# Side-chain swaps in a minibinder against a DUF86 protein

The target was a DUF86 domain-containing protein from Hyphomicrobiales, and its partner was a 68-residue minibinder.

Target sequence: MAREFRHALGDTLEAIAGIERATTGKSFEDYQSDWLLKHAVQRAIEIISEASRALPEDVKAIRPEVPWPQVRTIGNVLRHEYHGLSDRIIWGVVIDELPALKMAILVLNEKFGSP

Starting binder sequence: SRERRAREDIERMLRSGKRYSYTAMILFLLDKFGFPINEAYELLLEILEDNPELGYAEAIAPIREALQ

The predicted pose of the binder on its target:
Amino acid sequence: MAREFRHALGDTLEAIAGIERATTGKSFEDYQSDWLLKHAVQRAIEIISEASRALPEDVKAIRPEVPWPQVRTIGNVLRHEYHGLSDRIIWGVVIDELPALKMAILVLNEKFGSP
Amino acid sequence: SRERRAREDIERMLRSGKRYSYTAMILFLLDKFGFPINEAYELLLEILEDNPELGYAEAIAPIREALQ
Repeated sequence: MAREFRHALGDTLEAIAGIERATTGKSFEDYQSDWLLKHAVQRAIEIISEASRALPEDVKAIRPEVPWPQVRTIGNVLRHEYHGLSDRIIWGVVIDELPALKMAILVLNEKFGSP
Repeated sequence: SRERRAREDIERMLRSGKRYSYTAMILFLLDKFGFPINEAYELLLEILEDNPELGYAEAIAPIREALQ
């Protein structure tokens, strides 16, 4: 139980790091035209969303600035829409939301991660 | 109306003192109200254009481009 949500923190950091490595220096147009990159980023975001479901409410409350309901539900966006606007939403998450999420998860991982 | 309630909620968020990316506001509309993605973009654009004093002008051009 506590061990399982600790793994969720690590999974989130690993997924964010993978997205960062893959998207650094790229434009939206680079992303949108790269089939492999789109699928990799989409899957990594699904991992982040699924991992957030494992976090207890009292743990999430430590970082209330994170829009946890939206983190949880981004996977539903991916399932409903597969055209240019969904590409823009996913890219917006990468650019506008992941940096703050990363910092919040680093704080939580330091507090609750293994020694 | 769903649209009216959504507009009220977004305007409340914009006036709350917390700053949101336009992506976060789109996700809110999709999650809480279930708009199709294009309608969420159109509604958010309209709200931001109607409320220039709230300081979200930078989001207008990206939203317009997405709708082209």

The site lay mainly on target helices between Gln70 and Glu97, where the nonpolar Ile74, Val77, Leu85, Ile89 and Val93 sat among charged residues such as Glu81, Arg88 and Asp96. The starting binder, which served as the first running best, met it chiefly through helices 2 and 3. Every structure and binding outcome described here was computed rather than measured.

## 1. L30R/D31P

In binder helix 2, Leu30 rested against target Val77 and Asp31 against target Thr73. Introducing L30R/D31P brought a decline in predicted binding. The mutant could not be placed reliably on the target and was dropped. Arginine may have suited the nonpolar valine poorly, and proline, lacking a backbone NH, may have disturbed the helix.

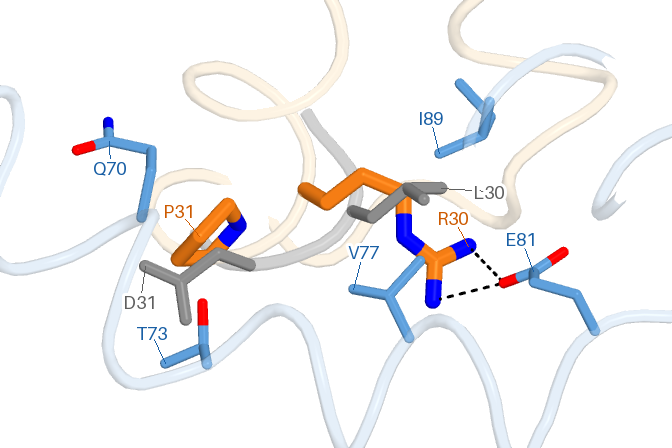
L30R/D31P near target Thr73 and Val77, with old side chains in gray, new ones in orange and target residues in blue. Only one of the repeated predictions is pictured each time, with dashes for its possible hydrogen bonds; a bond that most other predictions lack is treated as absent in the text.

## 2. K18R

Lys18, in a binder loop, grazed target Pro64 and Glu65. The K18R mutant showed roughly unchanged predicted affinity and was not kept. Its arginine hydrogen-bonded to the backbone of target Glu65, and binder Asp31 gained a hydrogen bond to target Thr73. Such bonds compete with water, which may explain the lack of benefit.

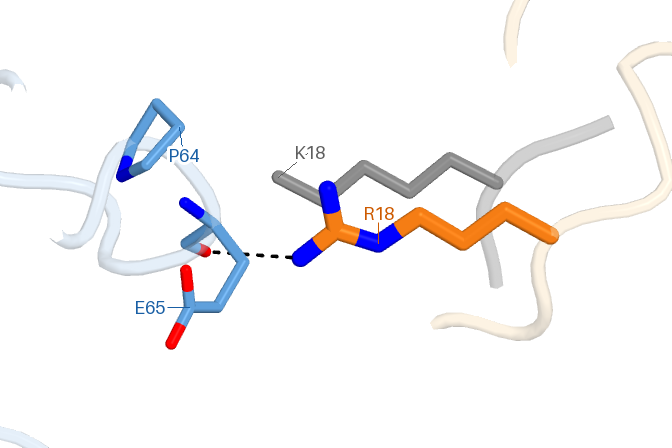
K18R beside target Pro64 and Glu65.

## 3. S21E/T23I

The binder's loop residue Ser21 touched target Asp96 and hydrogen-bonded to Glu97, while Thr23 in binder helix 2 lay against target Gly92 and Val93. Computationally, the binder carrying S21E/T23I compared unfavorably with the running best. It had no dependable pose and was discarded. Glutamate may have been repelled by the two target acids, or isoleucine may have crowded the surface.

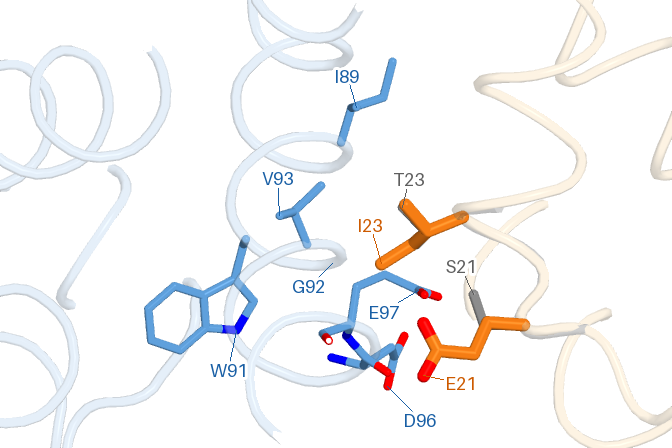
S21E/T23I laid onto the earlier design's pose, with target Gly92, Val93, Asp96 and Glu97.

## 4. P62I

Pro62, in binder helix 4, made no lasting contact with the target. The P62I mutant seemed, in the prediction, to bind more strongly than the running best, and replaced it. Ile62 now leaned on target Arg88. Binder Asp31 and Tyr41 gained hydrogen bonds to target Thr73 and the Leu85 backbone, respectively, while binder Ile37 lost contact with target Ile89. Isoleucine probably offered a surface for the arginine's hydrocarbon stem, and removing proline may have steadied the helix.

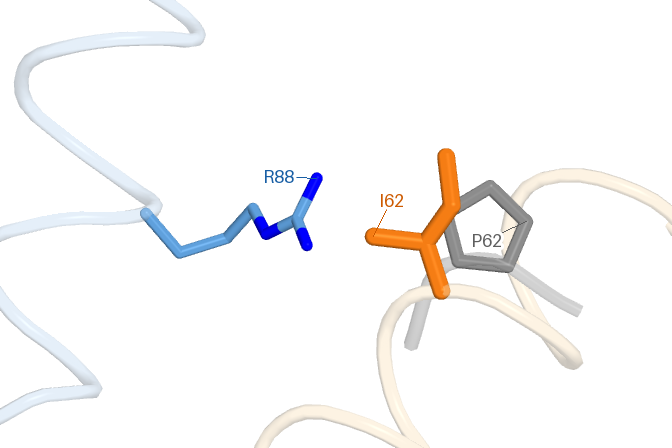
P62I beside target Arg88.

## 5. S21N/E65Y

Binder Ser21 contacted target Asp96 and Glu97, and the binder's own Glu65, in helix 4, sat near the like charge of target Glu29. Applied to this binder, S21N/E65Y yielded a far looser predicted complex. No reliable pose emerged, and the pair was rejected. Asparagine may not have fitted where serine did, although the tyrosine could also have been responsible.

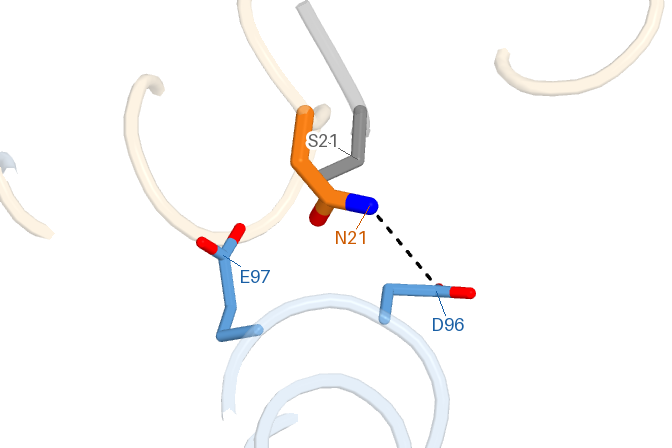
S21N beside target Asp96 and Glu97.

## 6. K18H/F28Q

Binder Lys18 brushed target Glu65, and Phe28 in binder helix 2 just reached target Gln70. Introducing K18H/F28Q produced a steep decline in predicted binding. The mutant's placement was uncertain, and it was set aside. Such faint contacts did not explain the loss; perhaps the phenylalanine had supported the binder's own fold.

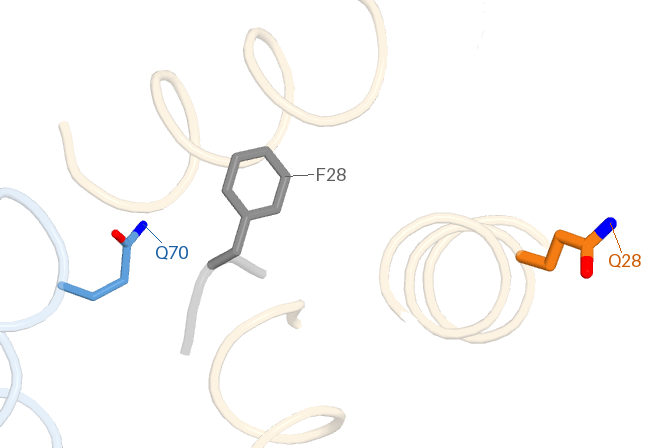
F28Q laid onto the earlier design's pose, with target Gln70.

## 7. A66L

Ala66, in binder helix 4, made marginal contact with target Leu85. The A66L mutant showed a large loss of predicted affinity and was dropped. It lacked a trustworthy pose, but one plausible reading was that leucine needed more room than this position offered.

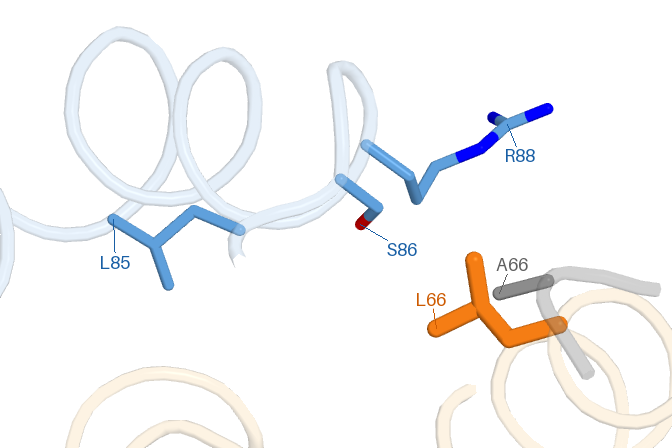
A66L near target Leu85, Ser86 and Arg88.

## 8. N38R

Asn38, in binder helix 3, only skimmed target Leu85. Computationally, the binder carrying N38R compared favorably with the running best, so the swap joined P62I. Arg38 settled against target Leu85, and binder Tyr41 gained contact with target Arg88. Arginine's long aliphatic stem probably covered the leucine better than the short asparagine had.

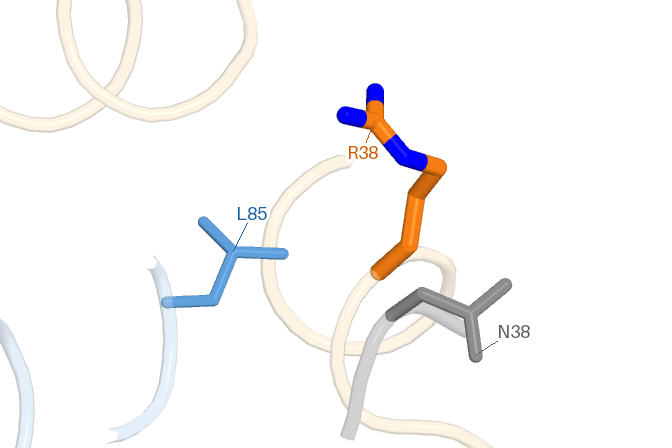
N38R beside target Leu85.

## 9. L27F/R38P

Leu27, in binder helix 2, nestled among target Gln70, Ile74 and Ile89, while binder Arg38 covered target Leu85. As modelled, the L27F/R38P mutant seemed to bind far less strongly than the running best. It found no convincing pose and was rejected. A rigid ring may have overfilled the leucine's space, and proline may have distorted helix 3, but the two effects could not be separated.

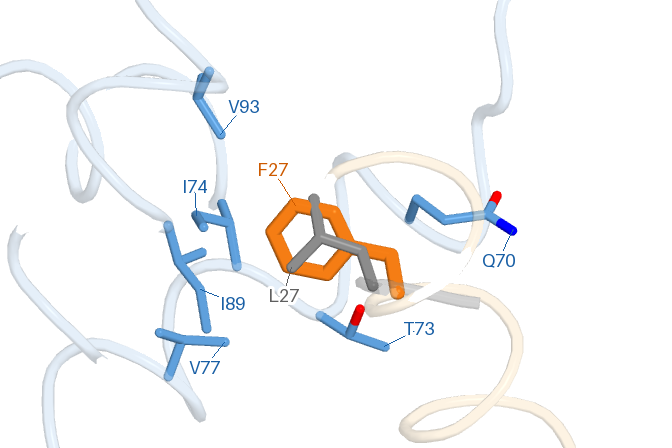
L27F among target Gln70, Ile74, Val77 and Ile89.

## 10. D31S/I37Y

Binder Asp31 hydrogen-bonded to target Gln70 and Thr73, and Ile37 in binder helix 3 now touched target Leu85 and Ile89. Applied to this binder, D31S/I37Y yielded a tighter predicted complex, and both swaps were carried forward.

Ser31 kept only glancing contacts, whereas Tyr37 spread across target Glu81, His83, Leu85 and Ser86 and hydrogen-bonded to the Val77 backbone. Binder Thr23 gained a hydrogen bond to target Asp96, though binder Leu27 and Tyr41 lost contact with target Gln70 and Arg88, respectively. The tyrosine's reach offered one explanation, but neither swap was tested alone.

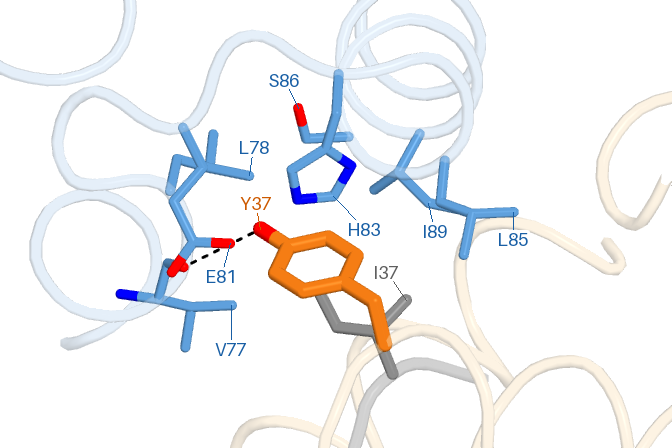
I37Y among target Val77, Glu81, His83, Leu85 and Ser86.

## 11. A24S/Y37S

Ala24, in binder helix 2, grazed target Glu97, while binder Tyr37 spanned the target patch from Val77 to Ser86. Introducing A24S/Y37S brought a sharp decline in predicted binding, and the running best stood.

Ser24 made a backbone hydrogen bond with target Glu97. Ser37 hydrogen-bonded to target Glu81 but touched only that residue and Leu85. Binder Leu27 traded target Ile89 for Gln70, binder Tyr22 lost target Arg88, and binder Tyr41 lost its bond to target Leu85. The new polar bonds apparently could not repay the lost packing.

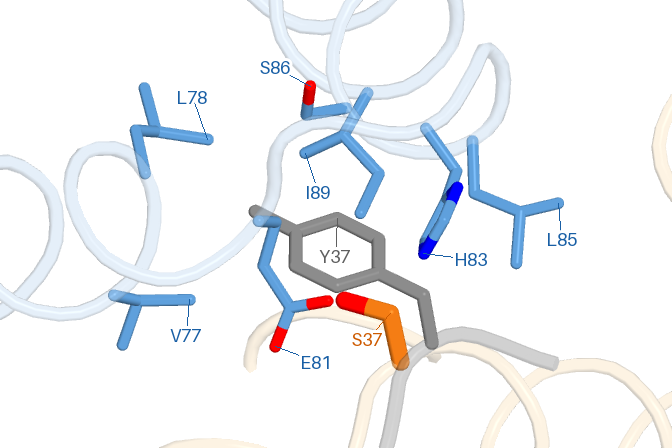
Y37S among target Val77, Glu81, His83 and Leu85.

## 12. A24S/Y41F

Binder Ala24 lay at the edge of target Glu97. Tyr41, in binder helix 3, pressed on target Leu85 and Ile89 and hydrogen-bonded to the Leu85 backbone. In the prediction, the A24S/Y41F mutant seemed to bind more strongly than the running best, and took its place.

Ser24 only brushed target Gln70 and Glu97. Phe41 gave up the hydrogen bond, kept both nonpolar contacts and added target Arg88, which binder Ala66 also reached. The tyrosine hydroxyl thus appeared dispensable, though the gain belonged to the pair. That A24S was tolerated here pointed to Y37S as the previous mutant's likelier liability.

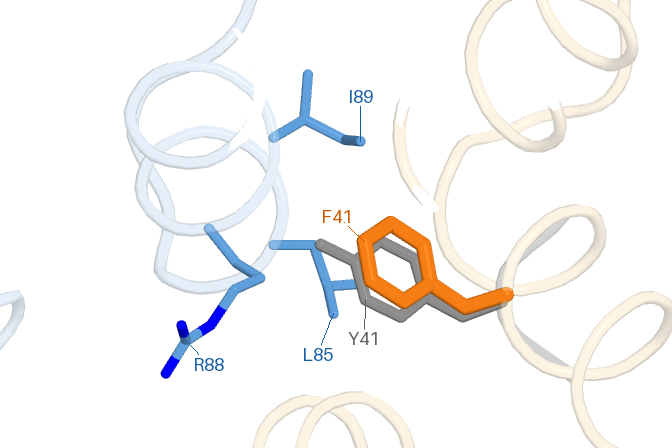
Y41F beside target Leu85, Arg88 and Ile89.

## 13. Y37P

Binder Tyr37, still bonded to the target's Val77 backbone, now touched target Val77, Glu81, His83, Leu85, Ser86 and Ile89. The Y37P mutant showed near parity in predicted affinity and was not adopted. Pro37 lay against target Tyr82, Leu85 and Ile89, and binder Leu27 regained target Gln70. Compact nonpolar packing could apparently stand in for both the aromatic ring and its hydrogen bond.

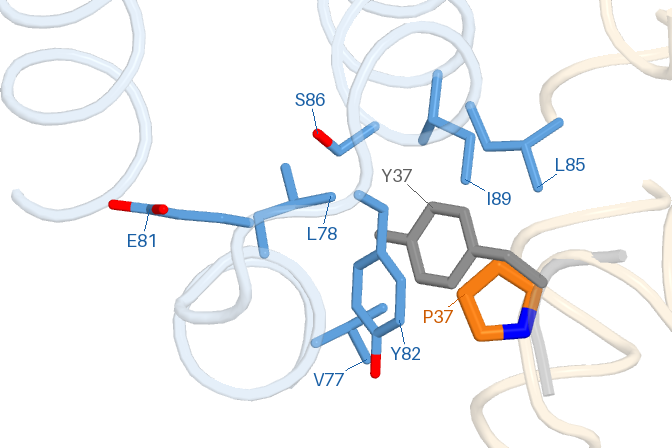
Y37P among target Val77, Tyr82, Leu85 and Ile89.

## 14. E65K

Binder Glu65 remained close to the similarly charged target Glu29. Computationally, the binder carrying E65K bound comparably to the running best, which was retained. Lys65 formed a salt bridge with target Glu29, but water may have screened this pair enough that neither repulsion nor attraction mattered much.

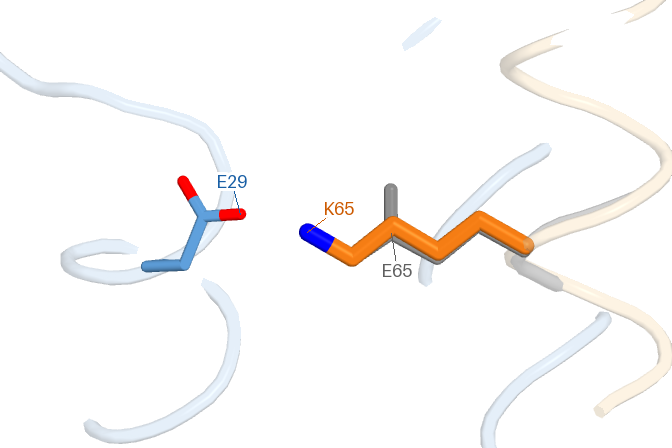
The binder's E65K swap beside target Glu29.

## 15. F28Y/Y37S

Binder Phe28 skimmed target Gln70, and binder Tyr37 covered its broad patch around target Leu85. As modelled, the F28Y/Y37S mutant seemed to bind less strongly than the running best, and was discarded. Tyr28 still hardly reached target Gln70, although binder Leu27 and Ser31 gained contact with it. Ser37 hydrogen-bonded to target Glu81 and again touched only Glu81 and Leu85. Serine probably supplied too little nonpolar surface, though F28Y may have contributed.

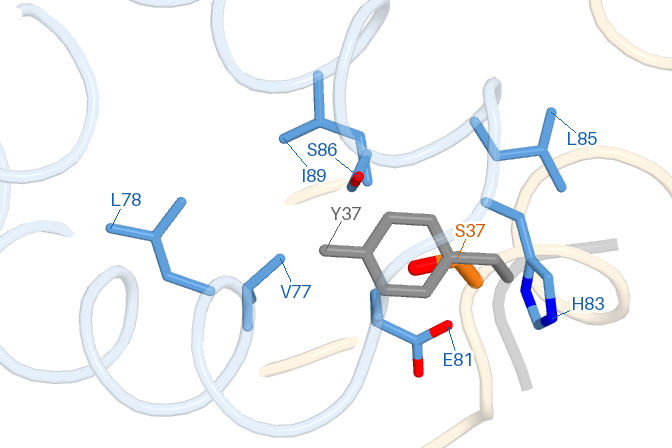
Y37S near target Glu81, Leu85 and Ile89.

## 16. L67T

Leu67, in binder helix 4, lightly touched target Leu85. Applied to this binder, L67T yielded a looser predicted complex and was not kept. Thr67 made the same faint contact, but neighboring Ala66 lost target Arg88. Threonine favors helices less than leucine does and may have loosened this end of the binder.

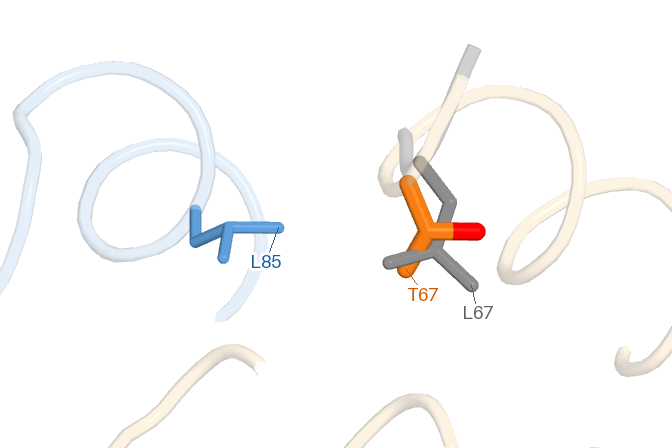
L67T beside target Leu85.

## The best design

The best design overall was mutant 12, carrying A24S/D31S/I37Y/N38R/Y41F/P62I. It was predicted to bind far better than the start, and its interface was modelled with confidence.

Final binder sequence: SRERRAREDIERMLRSGKRYSYTSMILFLLSKFGFPYREAFELLLEILEDNPELGYAEAIAIIREALQ

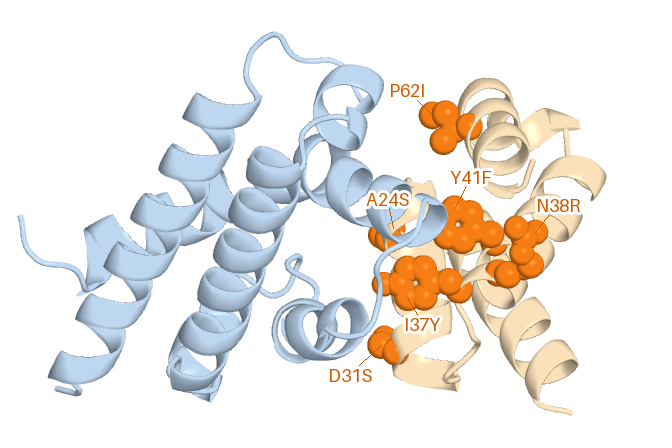
The final complex, with the target in pale blue, the binder in pale orange and side chains that differ from the start as orange spheres.

## What this target wants from a binder

The predictions favored nonpolar coverage of target Leu85, Ile89 and Arg88. On the binder, this meant an aromatic ring at 41, a long side chain such as arginine at 38, and isoleucine rather than proline at 62. Position 37 did about equally well with tyrosine or proline. Binder Ile26, Leu27 and Leu30 supplied aliphatic contacts to target Ile89, Ile74 and Val77, while the binder's small, polar Ser21 and Thr23 hydrogen-bonded to target Glu97 and Asp96.

The predictions disfavored leucine at binder position 66 and threonine at 67. On the weaker evidence of paired swaps, they also argued against serine at 37, larger residues at 21, 23 and 27, glutamine at 28, arginine at 30, and proline at 31 or 38. An added hydrogen bond or salt bridge at the periphery brought no clear predicted gain.